# Mutating a minibinder against a GNAT acetyltransferase

The target is a GNAT family acetyltransferase from Limosilactobacillus.

Target sequence: MWQTKRFNELTVTDLYQILALRAQIFVVDQQRIYQDPDGRDQKAIHIFNRDEDGDIVAYARVFLKDDLVSFGRVATSAKVRGQGIGGQLLDKIMQTIQQELPGRQIEIEAQVQVEDFYKRVGFVSEGEPFIYKSTPHIKMVHEPM

Starting binder: NDEKLLKDAAIIFYKFYKAVKYKDKKADKYKKETKKILKKLEKSDGLEEKNSAKYAKLLLEFADDEDAMDKYFGNSD

Backbone model:
Amino acid sequence: MWQTKRFNELTVTDLYQILALRAQIFVVDQQRIYQDPDGRDQKAIHIFNRDEDGDIVAYARVFLKDDLVSFGRVATSAKVRGQGIGGQLLDKIMQTIQQELPGRQIEIEAQVQVEDFYKRVGFVSEGEPFIYKSTPHIKMVHEPM
Amino acid sequence: NDEKLLKDAAIIFYKFYKAVKYKDKKADKYKKETKKILKKLEKSDGLEEKNSAKYAKLLLEFADDEDAMDKYFGNSD
Repeated sequence: MWQTKRFNELTVTDLYQILALRAQIFVVDQQRIYQDPDGRDQKAIHIFNRDEDGDIVAYARVFLKDDLVSFGRVATSAKVRGQGIGGQLLDKIMQTIQQELPGRQIEIEAQVQVEDFYKRVGFVSEGEPFIYKSTPHIKMVHEPM
Repeated sequence: NDEKLLKDAAIIFYKFYKAVKYKDKKADKYKKETKKILKKLEKSDGLEEKNSAKYAKLLLEFADDEDAMDKYFGNSD
């Protein structure tokens, strides 16, 4: 079941499970060392799917960056891989931006392995790749919606 | 941190990843360049260079193991 919440609408269980999924994917599985809670969660729109067992299996956060919209921490649990959940999450991200934060350019810093995933919804790569938190990233932009 | 080395690494990692994923005939060229960058990253004292060396090793292993691809490269931040 898809849910969209502001930070102050998250339950303590929501927040714990969100941070647990992010830690599992980005720190444990990807073996990256970085400070994952970075001060952006408090001002973000949180988008997640909770399954019938009560587990959060898909997550992203959407936030303002000056006059731009950005999003990140896009994660899917191994539990739901191959079930189209990643595509549904991306559709929810774009829908949320259109409904809540319209009329702004969208700018993300995507790990290079998911560049083509974002191109499917109209993102275009800009500039050269760069190392961010030990992995290669590329800036991608989408025109205002 | 060695900014030029990290920039060169990002470019080569990107090219190698794409070449492997889309079965580009340049994949062997970029594999060799990735190995060269890995040696330079391992010689560096910088934390970001050391952690990027881990990525290079996983990327080289990815070329031969699709399950490792899914685990280490299947998500974004």

Every structure and every change in binding described here is a prediction, with no measurement behind it.

## 1. A10G and Y55H

With A10G in binder helix 1 and Y55H in helix 3, the modelled interaction gets weaker. A10 nestles against target P129, F130 and I131, which glycine only grazes. H55 keeps the tyrosine's contacts with target T135 and P136. Losing alanine's methyl group is a plausible cause, though the smaller ring at 55 may contribute.

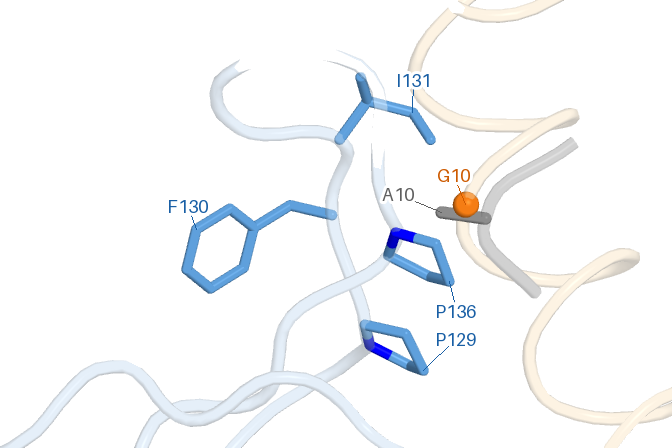
A10G beside target P129, F130, I131 and P136, with the old side chain gray, the new one orange and target residues blue. Only one of the repeated predictions is pictured each time, with dashes for its possible hydrogen bonds; the text goes by what most predictions agree on, which may be fewer bonds.

## 2. S52Q and S76W

S52Q in helix 3 and S76W in the binder's C-terminal loop leave predicted binding about the same. Q52 reaches target I131 and hydrogen bonds to the S134 backbone. Unlike serine, W76 settles against target V74, A75, V114 and F117. However, the pose shifts and binder L6 and F13 leave target I131, perhaps cancelling the gains.

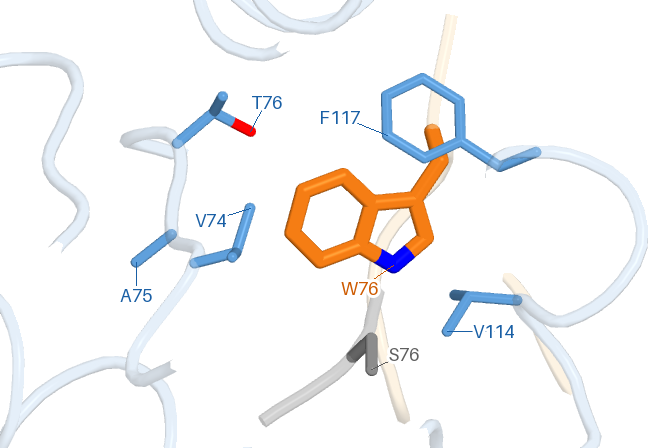
S76W near target V74, A75, V114 and F117, with the old binder laid onto the new pose.

## 3. S52L and Y72N

Pairing S52L with Y72N in helix 4 is predicted to be tolerated, with no clear gain. Leucine rests against target I131 and S134, which serine hardly reached, while asparagine gives up most of the tyrosine's contact with target D29. The two effects may offset each other.

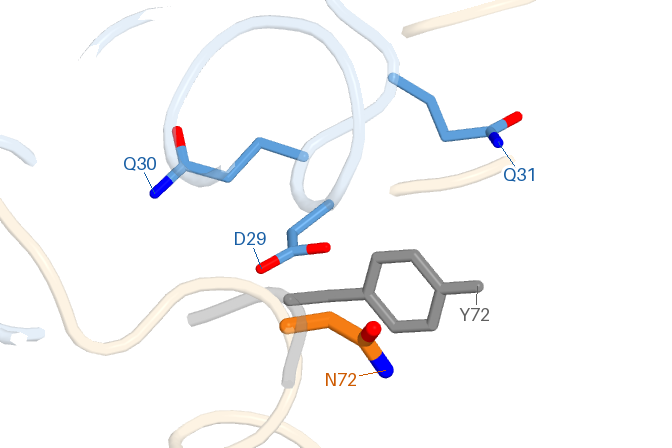
Y72N beside target D29, Q30 and Q31.

## 4. I11K

I11K, in helix 1, makes little difference to the modelled interaction. Lysine lies along target E128, which isoleucine only brushed, but binder K7 loses its salt bridge to that glutamate. One lysine seems simply to displace another.

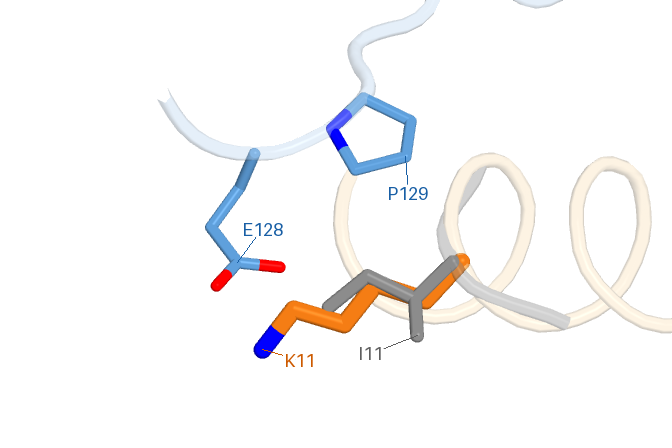
I11K beside target E128 and P129.

## 5. A10Y and K18Y

The A10Y and K18Y mutant is expected to be a much weaker binder. It has no reliable modelled pose, so its contacts are unknown. Tyrosine may be too bulky for alanine's place against target P129, F130 and I131, and it cannot reproduce K18's salt bridges from helix 1 to target E115 and D116.

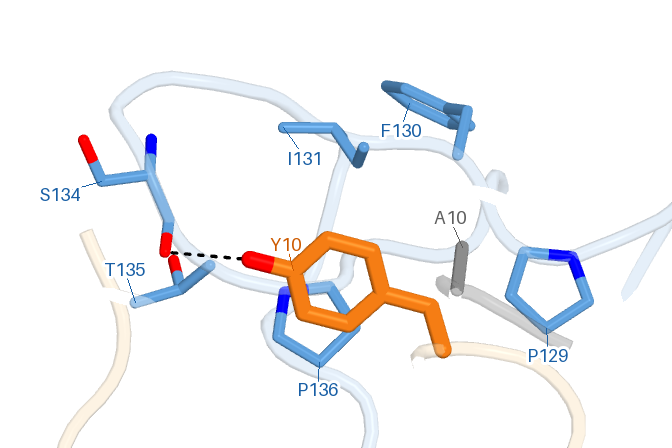
A10Y with target P129, F130, I131, S134, T135 and P136.

## 6. A10V

A10V alone is predicted to be severely damaging. Valine keeps alanine's partners and adds target P136, but binder L6 and F13 lose target I131, and K7 loses its salt bridge to target E128. Even this modest enlargement probably keeps helix 1 from seating properly.

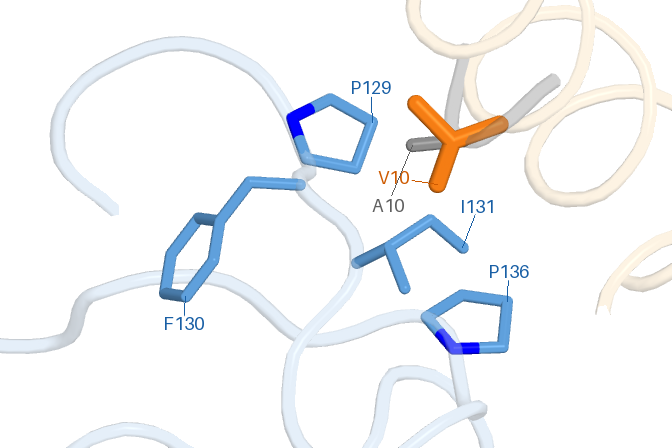
A10V against target P129, F130, I131 and P136.

## 7. E48T and N75S

With E48T in helix 3 and N75S in the terminal loop, the modelled interaction gets far weaker. No pose can be trusted. E48 had touched target I131 and hydrogen bonded to the backbone of target K133 and S134, whereas N75 made only glancing contacts. Threonine's shorter reach is therefore the likelier problem.

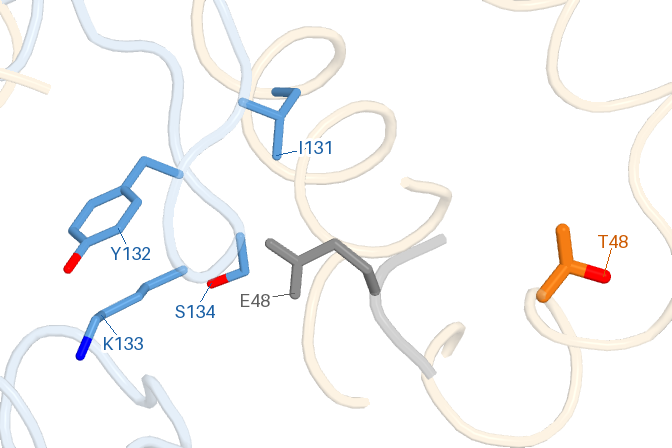
E48T near target I131, Y132, K133 and S134, with the mutant laid onto the earlier pose.

## 8. L6R

L6R, in helix 1, is predicted to be advantageous and becomes the working design. Arginine lies against target I131 as leucine did, so its own contacts don't explain the gain. New hydrogen bonds appear elsewhere, from binder E48 and S52 to target S134 and from binder Y55 to target Q113, suggesting that helix 3 sits better.

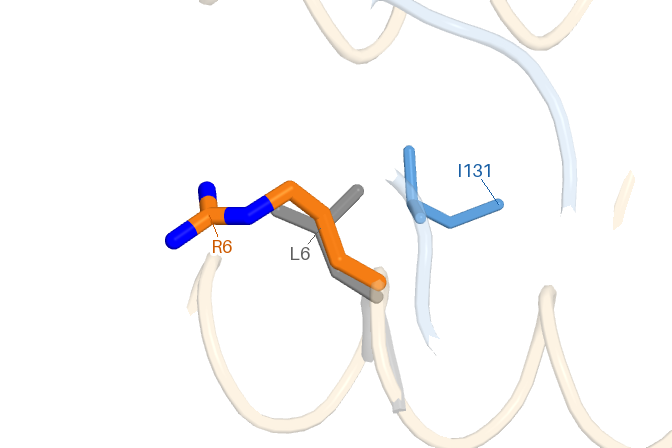
L6R beside target I131.

## 9. Y14D and F73K

Adding Y14D in helix 1 and F73K in helix 4 gives what is expected to be a weaker binder. Y14 hydrogen bonds to target E115, while aspartate puts a negative charge beside it, likely causing repulsion. Lysine also abandons F73's contacts with target Q30, Q111, Q113 and T135. Either change could be responsible.

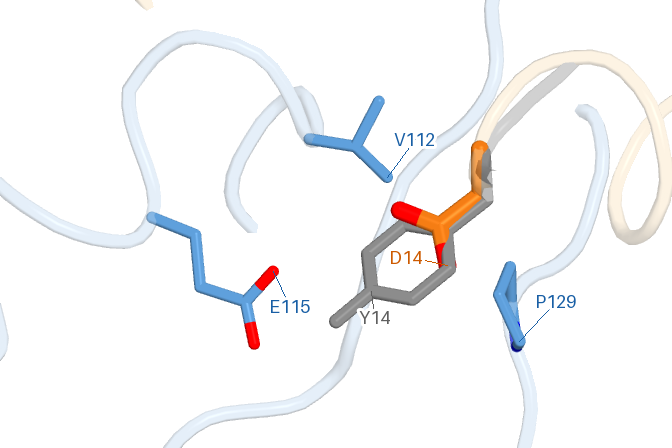
Y14D with target V112, E115 and P129.

## 10. Y14F and E48N

Y14F with E48N weakens the modelled interaction sharply. Phenylalanine still covers target V112 and P129 but lacks the hydroxyl that bonds to target E115. The shorter, neutral N48 has no lasting contact with the target, so the hydrogen bonds to its K133 and S134 disappear too.

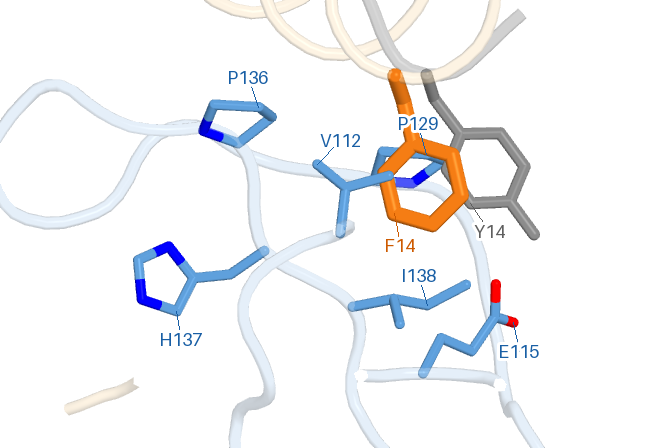
Y14F among target V112, E115, P129, P136, H137 and I138.

## 11. A10E and K18R

Together, A10E and K18R are predicted to be highly damaging. The mutant finds no dependable pose. Arginine preserves the charge facing target E115 and D116, so suspicion falls on glutamate, which brings bulk and charge to a largely nonpolar site that did not suit even valine.

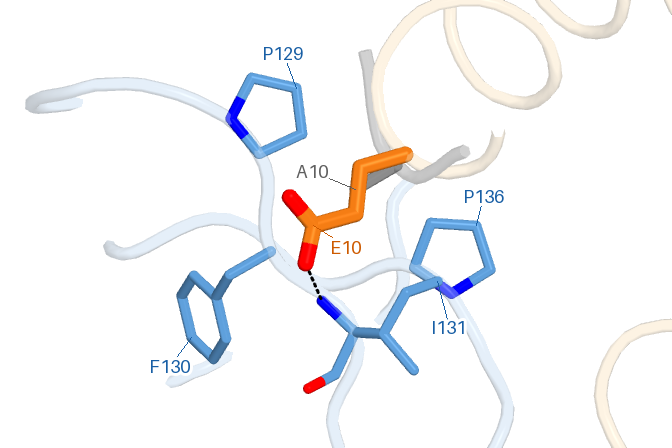
A10E with target P129, F130, I131 and P136.

## 12. Y72K and S76F

With Y72K and S76F, the modelled interaction gets stronger, and both join L6R in the working design. Where tyrosine only skimmed target D29 and Q30, lysine hydrogen bonds to target Q31 and the D29 backbone. Serine hardly touched the target, but F76 fits against its V74, A75, T76, G86, V114 and F117, with a backbone hydrogen bond to G86. Burying a ring in this mostly hydrophobic patch probably helps, although the mutations share the credit.

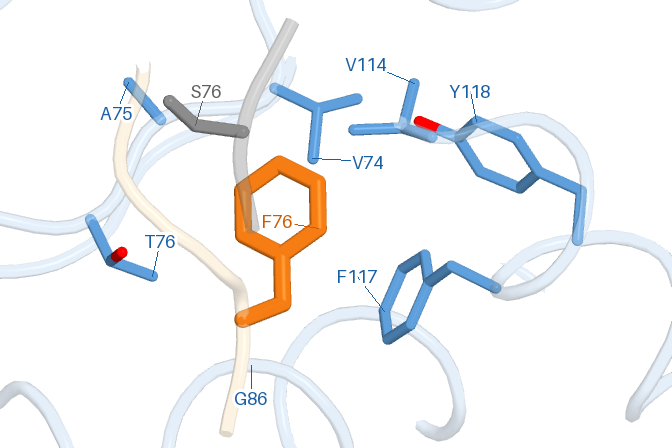
S76F among target V74, A75, T76, G86, V114, F117 and Y118, with the old binder laid onto the new pose.

## 13. E48D and F76Q

The E48D and F76Q mutant is expected to bind more weakly than the working design. Aspartate keeps the charge but loses the hydrogen bonds to target K133 and S134, suggesting that length matters. Polar Q76 retains only target V114 and F117 from the phenylalanine's patch.

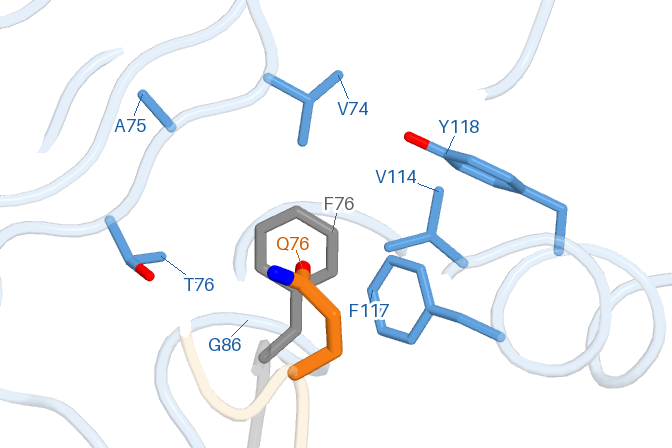
F76Q among target V74, A75, T76, G86, V114, F117 and Y118.

## 14. Y17L and F76L

Y17L in helix 1, combined with F76L, is predicted to be damaging. L17 keeps the tyrosine's contacts with target V112 and Q113. L76 still meets target V74, A75 and F117 but misses T76 and V114, so hydrophobicity without the ring's breadth may not be enough. Binder K72 also loses target D29 and Q30.

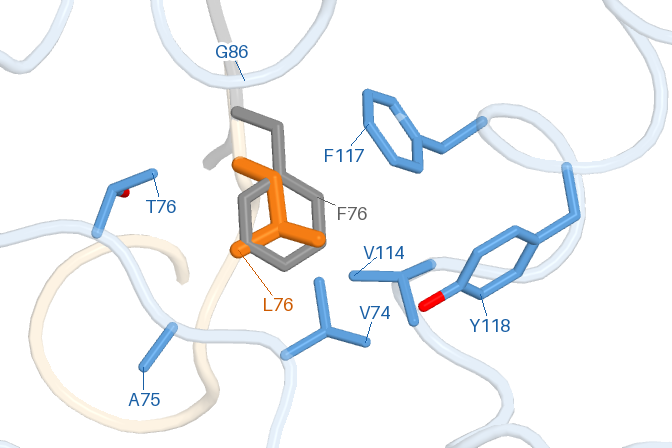
F76L among target V74, A75, T76, G86, V114, F117 and Y118.

## 15. F13H and G74S

Predicted binding falls steeply with F13H in helix 1 and G74S in the terminal loop. F13 spans target I131 and P136, whereas the more polar histidine only grazes P136. Serine, like glycine, just brushes target R81, but it may restrict the loop, and neighbouring binder K72 loses contacts.

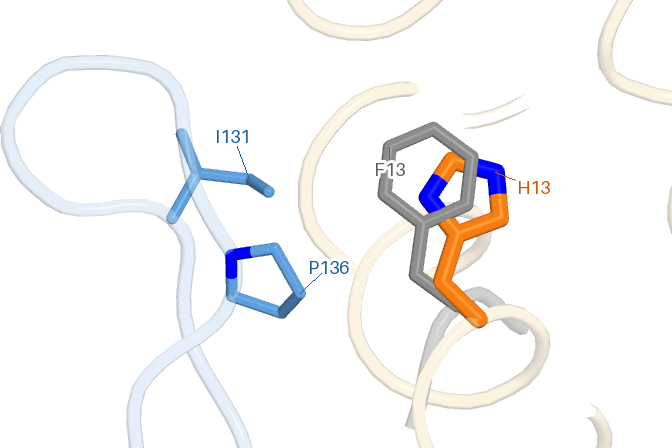
F13H beside target I131 and P136.

## 16. Y14F and L47E

Y14F paired with L47E in helix 3 makes the modelled interaction weaker. Again the hydrogen bond to target E115 goes, and a new contact with target I138 evidently fails to compensate for the pair's losses. Glutamate also gives up L47's hydrophobic contact with target I33.

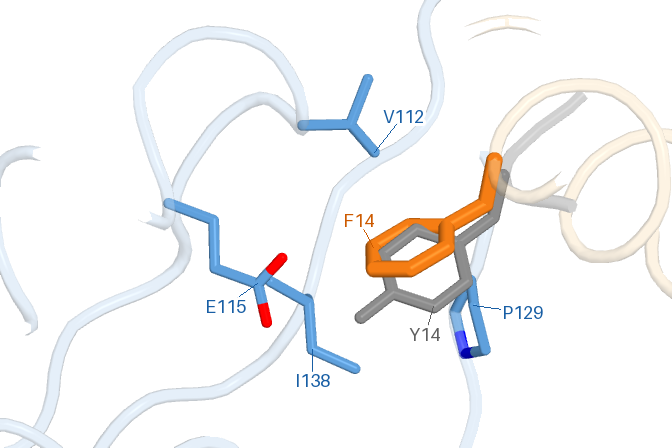
Y14F with target V112, E115, P129 and I138.

## 17. N51Q and S52L

N51Q and S52L, neighbours in helix 3, are predicted to be advantageous and enter the working design. The longer Q51 lies against target I33 and S134 and hydrogen bonds to the I33 backbone. L52 trades serine's hydrogen bond for close contact with target I131 and S134, as binder R6 and F13 leave I131. S52L brought no net gain alongside Y72N, so its own share is uncertain.

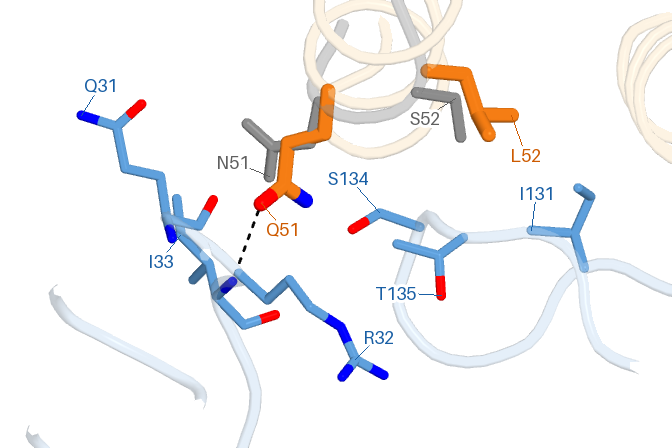
N51Q and S52L with target Q31, R32, I33, I131, S134 and T135.

## 18. F76S

Reverting one position with F76S yields what is expected to be a weaker binder. Serine leaves the patch around target V74, V114 and F117 for target F26 and Q30, and binder D77 loses its backbone hydrogen bond to target G82. This lone mutation supports a contribution from F76 itself, probably as an anchor for the loop.

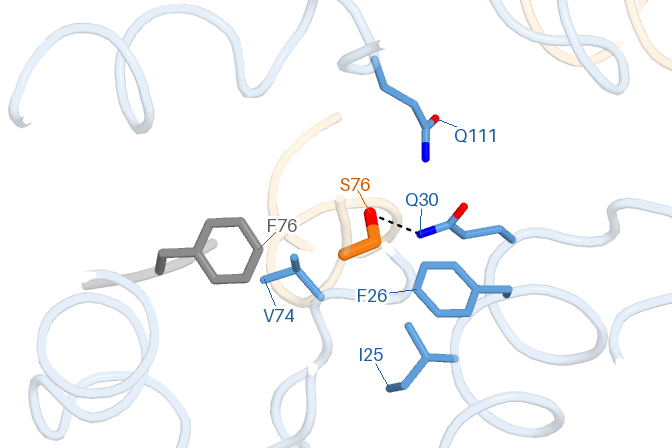
F76S with target I25, F26, Q30, V74 and Q111, the old binder laid onto the new pose.

## What this target wants from a binder

The best design is mutant 17, which carries L6R, N51Q, S52L, Y72K and S76F and is predicted to bind far more strongly than the starting binder.

Final sequence: NDEKLRKDAAIIFYKFYKAVKYKDKKADKYKKETKKILKKLEKSDGLEEKQLAKYAKLLLEFADDEDAMDKKFGNFD

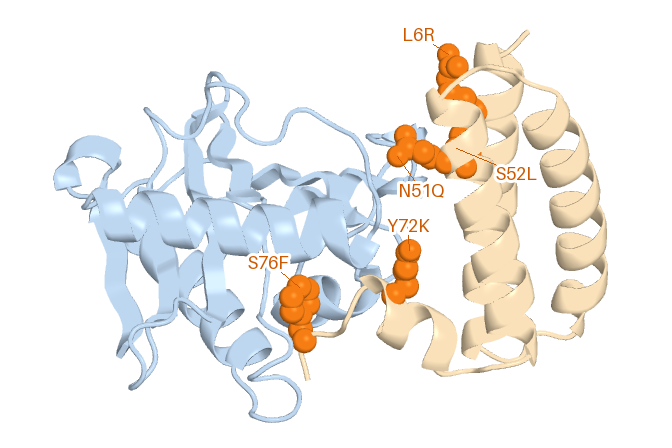
The final complex, with the target pale blue, the binder pale orange and side chains that differ from the start as orange spheres.

On binder helix 1, the predictions favor alanine at 10 against target P129, F130 and I131, and tyrosine at 14 to bond with target E115. K18 and K21 supply positive charge opposite target E115 and D116. Arginine is favored at 6, though its effect seems indirect.

On helix 3, they favor a full-length glutamate at 48 to reach the target S134 backbone, Q51 to reach the target I33 backbone, and hydrophobic L47, L52 and Y55 against target I33, I131 and P136 respectively. Near the C-terminus, they favor K72 and F73 beside target Q30, and phenylalanine at 76 in the patch around target V74, V114 and F117.

The predictions argue most directly against enlarging A10 or returning F76 to serine. Shortening E48, removing Y14's hydroxyl and making F13 polar also look unfavorable, though each was tested only alongside another mutation.